The target is the delta subunit of DNA-directed RNA polymerase from Mycoplasmatota, possibly just one domain of it.

Target sequence: MKTMVDVAIEYLNSHGQDNFENIFTAVKKEFQEKWQNEAKKNNLTMEEILVKKTGEFYKLLTVYAKFTHLGNNEWDLSYIEK

The site is a largely helical surface running from T54 to V63, bordered by F20, the loop residues Y64, A65 and N73, and the strand residues H69 and W75. The binder is an antibody Fv.

Starting design: VH: QVQLVQSGAEVKKPGSSVKVSCKASGGSSDDLLISWVRQAPGQGLEWMGWIYLEIRQTNYAQKFQGRVIITADESSNTAYMELNSLKSEDTAVYYCAKQTIYVDLGPQISATFVIDIWGQGTMVTVSS VL: DIVLTQTPLSLPVSLGDQASISCRSSQSVVNSHIKLLPHWYLQKPGQSPKLLIYKVSDRYSGVPDRFSGSGSGTDFTLKISRVEAEDLGVYFCSQVDESLRVTFGAGTKLELK

Numbering is sequential along each chain. Binder residues are marked VH or VL, and unmarked ones belong to the target. All structures and outcomes here are computed predictions, untested by experiment. Each variant is compared with the baseline, the best design so far.

## VL 33

Problem: Does H to N at position 33 of VL gain or lose predicted affinity?

Solution: Neither, so the baseline stays. Like histidine, asparagine in this CDR-L1 position hydrogen-bonds to E21 and N73 and rests against Y58 and N73. A smaller polar group apparently does the same job.

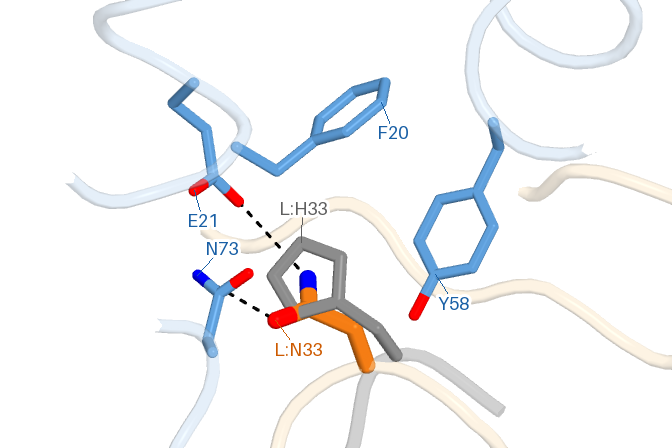
VL H to N at position 33 near F20, E21, Y58 and N73, with the old side chain gray, the new orange and target residues blue. Each close-up shows one of several predicted models, with close polar atoms joined by dashes; only those that persist from model to model count as bonds in the text.

## VH 105 and VL 98

Problem: After L to F at position 105 of VH and E to Y at position 98 of VL, does predicted binding go down?

Solution: Yes, and both swaps are dropped. In CDR-H3, phenylalanine trades leucine's contacts with L50, V51 and T54 for one with E48. In CDR-L3, glutamate only grazes T62 and H69, whereas tyrosine meets H69 and makes backbone hydrogen bonds with Y58 and T62. The lost nonpolar packing may outweigh these gains.

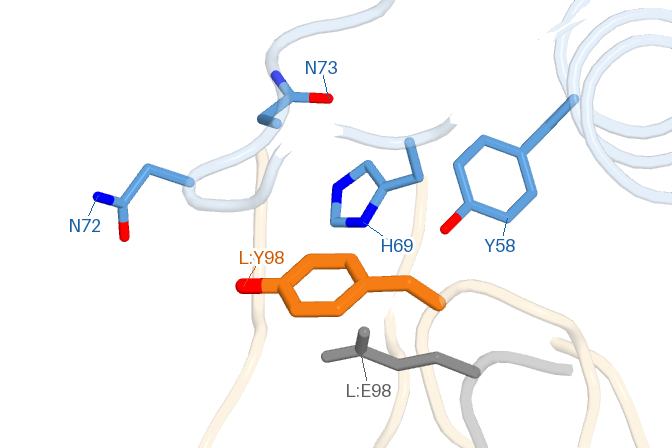
VL E to Y at position 98 near Y58, H69, N72 and N73.

## VH 52

Problem: How would Y to M at position 52 of VH change the interaction?

Solution: It is predicted to change little, and tyrosine stays. Methionine covers the same K59, L60 and V63 from CDR-H2, suggesting that a long nonpolar chain can stand in for the ring.

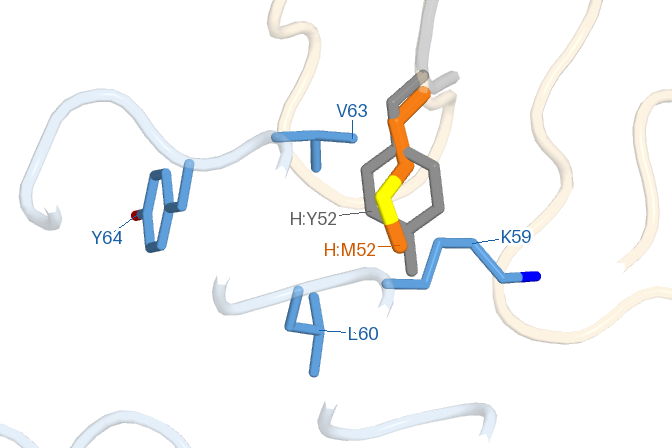
VH Y to M at position 52 near K59, L60, V63 and Y64.

## VL 34

Problem: Would I to L at position 34 of VL be expected to mature affinity?

Solution: No, predicted affinity stays flat, and the baseline stands. These equally sized, nonpolar CDR-L1 side chains both lie against Y58.

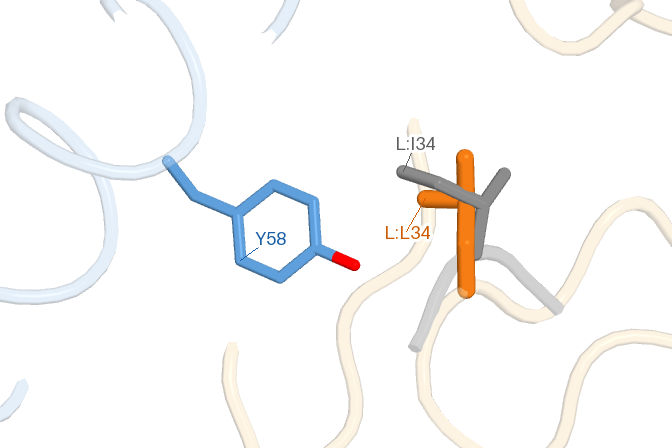
VL I to L at position 34 beside Y58.

## VH 57

Problem: Does modelled binding survive Q to L at position 57 of VH intact?

Solution: Yes, it improves, making this the new baseline. Glutamine in CDR-H2 only brushes V63 and A65, while leucine settles on V63, a natural nonpolar partner. The pose also shifts: VH I101 reaches K59, and VH V103 and VH I109 meet Y58 as VL I34 leaves it. The benefit may therefore be spread across the interface.

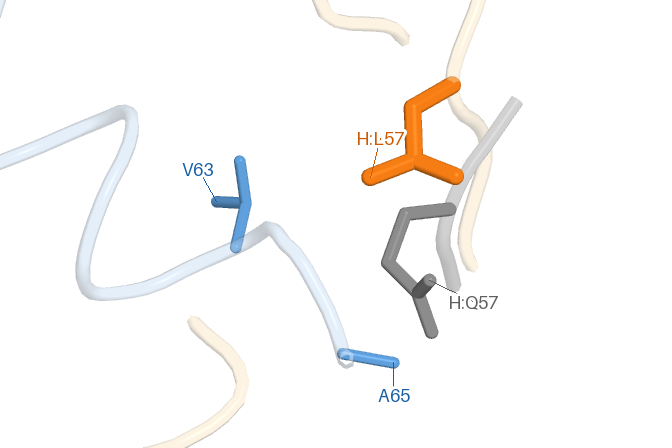
VH Q to L at position 57 near V63 and A65.

## VH 31 and VL 33

Problem: Do D to S at position 31 of VH and H to Q at position 33 of VL raise or lower predicted affinity?

Solution: They lower it sharply and are discarded. Serine in CDR-H1 keeps the backbone hydrogen bond to K59 but loses aspartate's salt bridge and its contact with E56. Glutamine keeps histidine's bond to Y58 but leaves H69 and W75 for N73. Either loss could be responsible.

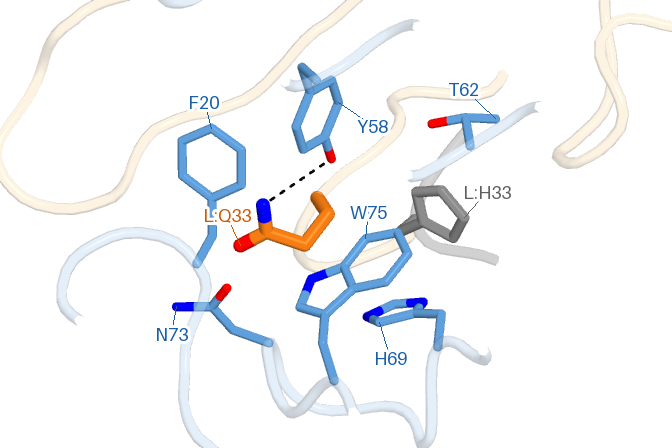
VL H to Q at position 33 near Y58, H69, N73 and W75.

## VL 36 and VL 100

Problem: After L to P at position 36 and L to K at position 100, both in VL, does predicted binding fall?

Solution: No, it rises, and both swaps join the baseline. In CDR-L3, leucine touches V63, whereas lysine lies along T62 and hydrogen-bonds to its backbone, plausibly suiting a carbonyl near the helix end. VH L105 also gains contact with T54. Neither residue at VL 36 steadily touches the target, though proline could help by stiffening CDR-L1.

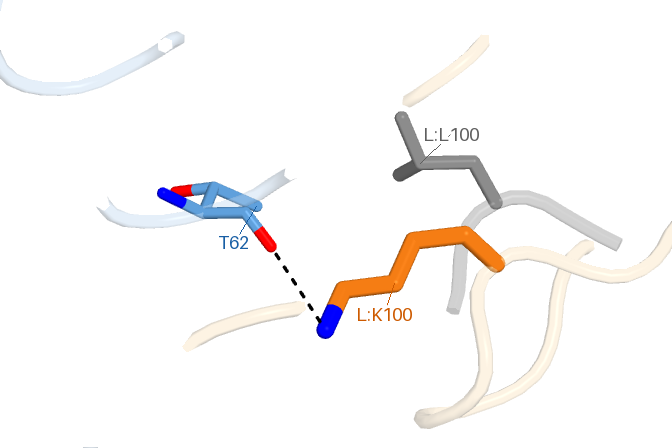
VL L to K at position 100 beside T62, with the old binder laid onto the new pose.

## VH 107 and VH 111

Problem: How would P to K at position 107 and A to Y at position 111, both in VH, change the interaction?

Solution: They are predicted to weaken it greatly and are not kept. Lysine loses proline's backbone hydrogen bond with N73 and only skims N72. Tyrosine reaches T62, H69 and W75, where alanine just grazes Y58 and T62. But the pose shifts, with VH I101 and VH V103 leaving K59 and VH L105 leaving T54. The added bulk may push CDR-H3 out of place.

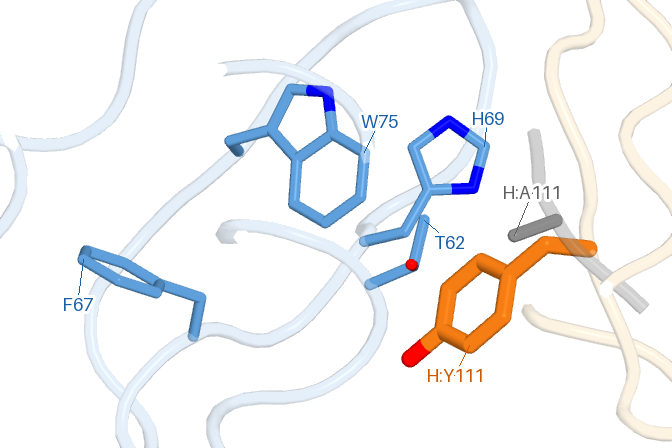
VH A to Y at position 111 near T62, F67, H69 and W75, with the old binder laid onto the new pose.

## VH 50 and VL 34

Problem: Would W to F at position 50 of VH with I to V at position 34 of VL be expected to mature affinity?

Solution: No, predicted affinity erodes, so the baseline holds. Tryptophan in CDR-H2 reaches V63, but the smaller phenylalanine finds no lasting contact. Valine keeps isoleucine's current partner, T62, while VH P107 and VH I109 lose their bonds to N73. The smaller ring is a plausible cause, though it is not tested alone.

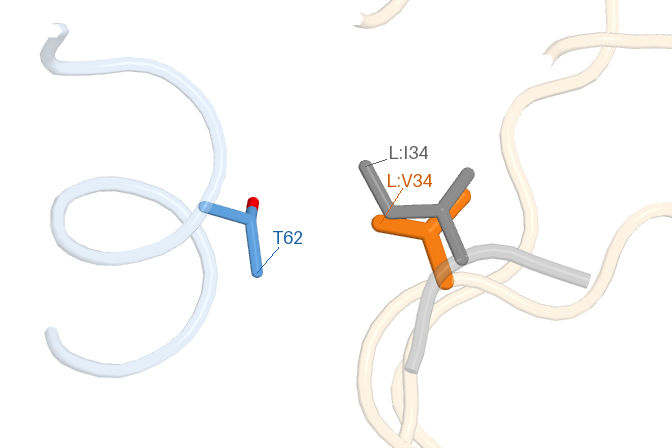
VL I to V at position 34 beside T62.

## VH 101 and VH 110

Problem: Does modelled binding survive I to E at position 101 and S to F at position 110, both in VH?

Solution: No, it weakens drastically, and both are dropped. In baseline CDR-H3, isoleucine lies against K59 and serine hardly reaches Y58. Glutamate might seem a match for lysine, but the variant has no reliable placement, so its contacts cannot be read.

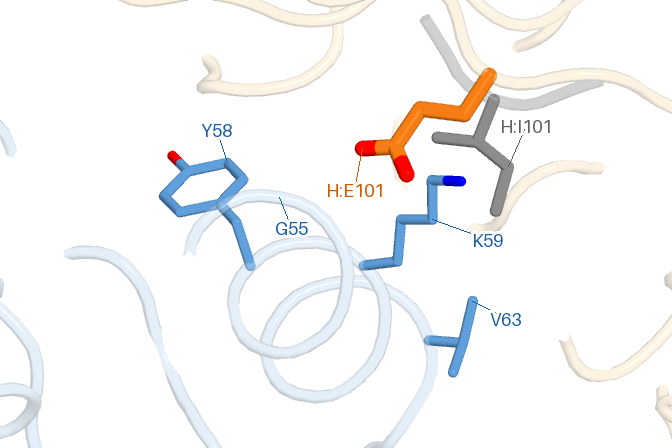
VH I to E at position 101 near G55, Y58, K59 and V63, with the variant laid onto the earlier pose.

## VH 52

Problem: Does Y to L at position 52 of VH gain or lose predicted affinity?

Solution: It loses, and tyrosine remains. The ring sits on V63 in this baseline, while leucine scarcely reaches it, and the salt bridge from VH D31 to K59 disappears. Given methionine's earlier result, reach may matter more than aromaticity.

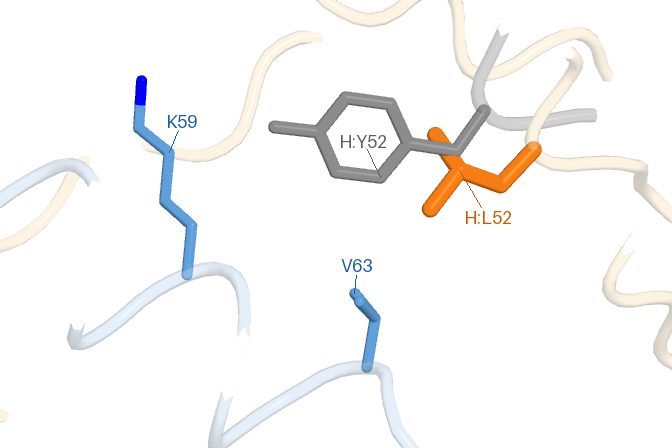
VH Y to L at position 52 near K59 and V63.

## VH 101

Problem: After I to R at position 101 of VH, does predicted binding go down?

Solution: Yes, steeply, and the swap is rejected. Isoleucine's fit against K59 gives way to a complex that cannot be modelled with confidence. Arginine may repel that lysine, but the glutamate-bearing variant also fares badly, so this spot probably prefers an uncharged side chain against lysine's hydrocarbon stem.

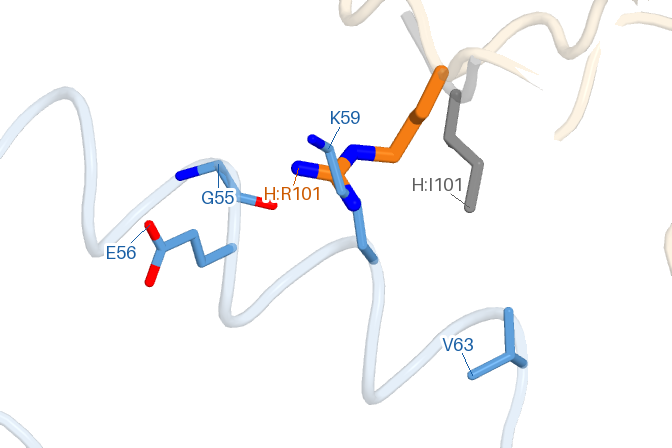
VH I to R at position 101 near G55, E56, K59 and V63, with the variant laid onto the earlier pose.

## VH 55 and VH 57

Problem: How would I to L at position 55 and L to Q at position 57, both in VH, change the interaction?

Solution: They are predicted to strengthen it, and both enter the baseline. In CDR-H2, leucine at VH 55 adds L60 to isoleucine's contact with Y64. The restored glutamine at VH 57 gives up V63, keeps Y64, and meets A65, hydrogen-bonding to its backbone. VH Y52 gains L60 and VL H33 bonds to H69, though CDR-H3 loses its bonds to N73. Since leucine wins at VH 57 earlier, the preference there probably depends on its surroundings.

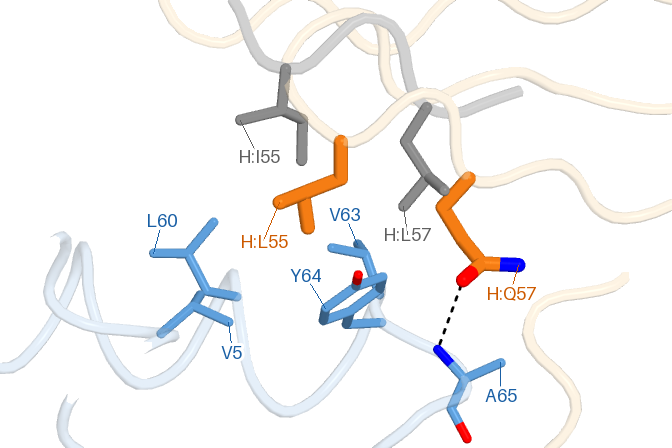
VH L to Q at position 57 and I to L at position 55 near L60, V63, Y64 and A65.

## VH 52

Problem: Would Y to N at position 52 of VH be expected to mature affinity?

Solution: No, predicted affinity erodes severely, and the baseline is unchanged. Tyrosine now spans L60 and V63, while asparagine retains only V63. A short polar group seems ill suited to this nonpolar patch.

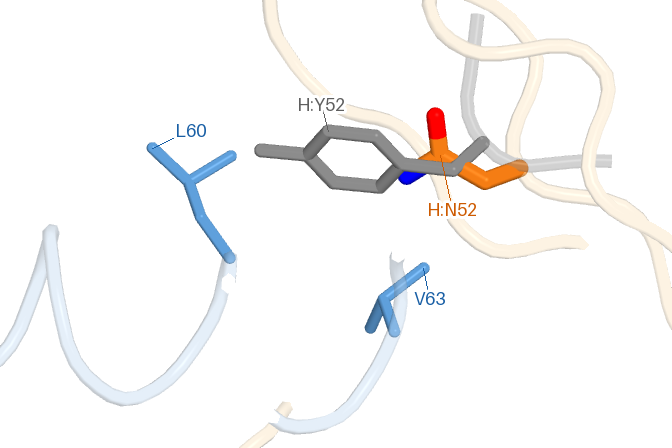
VH Y to N at position 52 near L60 and V63.

## VH 55

Problem: Does modelled binding survive L to W at position 55 of VH intact?

Solution: No, it weakens, so leucine stays. Tryptophan keeps Y64 but exchanges L60 for V5, and VH Q57 loses contact with Y64. The large ring may fit poorly between L60 and Y64.

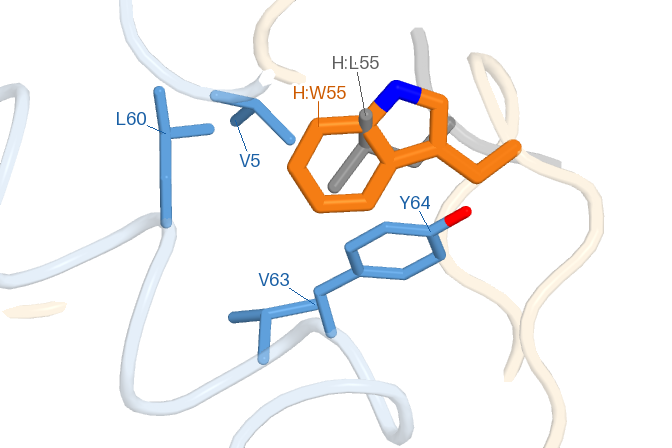
VH L to W at position 55 near V5, L60, V63 and Y64.

## VH 31 and VH 54

Problem: Do D to V at position 31 and E to Y at position 54, both in VH, raise or lower predicted affinity?

Solution: They lower it greatly and are set aside. Valine touches V63 but cannot replace aspartate's salt bridge to K59. Neither residue at VH 54, in CDR-H2, holds a target contact. Elsewhere, VH Y52 loses L60, VH F113 loses T62, and VL H33 loses its bond to H69. Both variants that replace VH D31 fare badly, which implicates the salt bridge, although each carries a second swap.

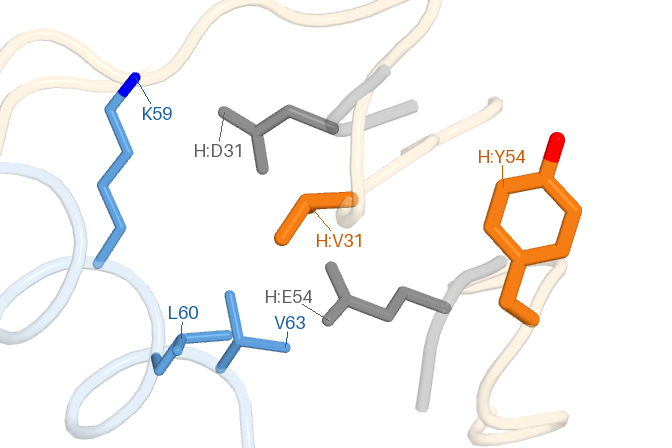
VH D to V at position 31 and E to Y at position 54 near K59, L60 and V63.

## VH 55 and VH 110

Problem: After L to F at position 55 and S to R at position 110, both in VH, does predicted binding fall?

Solution: Yes, by a wide margin, and neither is kept. Phenylalanine meets L60 and Y64 as leucine does, and arginine, like serine, only grazes Y58. The contacts do not explain the drop.

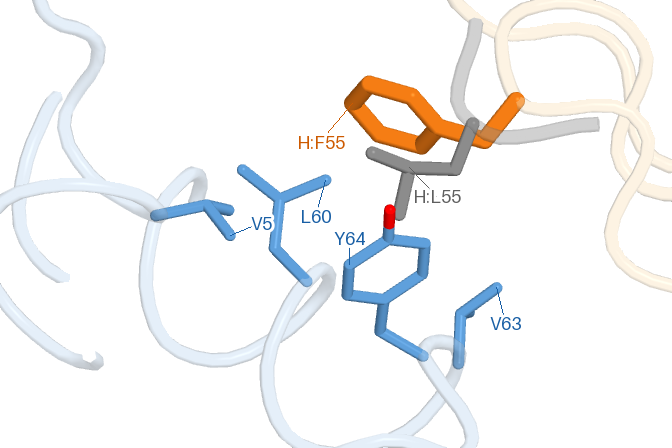
VH L to F at position 55 near V5, L60, V63 and Y64.

## The resulting design

The best design carries I to L at position 55 of VH, plus L to P at position 36 and L to K at position 100 of VL. VH 57 is back to glutamine. Its modelled interface is confident, and it is predicted to bind far better than the start.

Final design: VH: QVQLVQSGAEVKKPGSSVKVSCKASGGSSDDLLISWVRQAPGQGLEWMGWIYLELRQTNYAQKFQGRVIITADESSNTAYMELNSLKSEDTAVYYCAKQTIYVDLGPQISATFVIDIWGQGTMVTVSS VL: DIVLTQTPLSLPVSLGDQASISCRSSQSVVNSHIKPLPHWYLQKPGQSPKLLIYKVSDRYSGVPDRFSGSGSGTDFTLKISRVEAEDLGVYFCSQVDESKRVTFGAGTKLELK

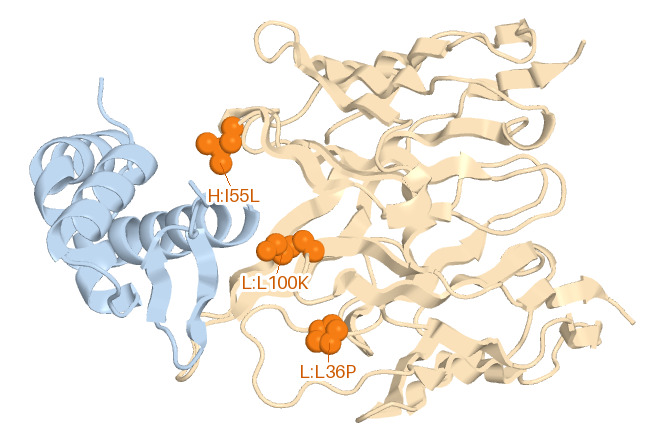
The final complex, with the target pale blue, the binder pale orange and side chains that differ from the start as orange spheres.

## What the target wants

Around K59, the predictions favor aspartate at VH 31 for a salt bridge and nonpolar packing from VH I101 and VH V103. Over L60, V63 and Y64, they favor tryptophan at VH 50, a long side chain such as tyrosine at VH 52, and leucine at VH 55, paired with glutamine at VH 57 to bond with the A65 backbone.

The favored design also covers T54, F20, Y58 and T62 with nonpolar VH L105, VH I109, VH A111, VH F113 and VL I34. VL K100 supplies a hydrogen bond to the T62 backbone, and VL H33 supplies one to H69 while resting on W75.

The predictions argue against arginine at VH 101, leucine or asparagine at VH 52, and tryptophan at VH 55. Paired swaps suggest, less firmly, avoiding loss of the VH 31 acid, glutamate at VH 101, a smaller ring at VH 50, and extra bulk in CDR-H3.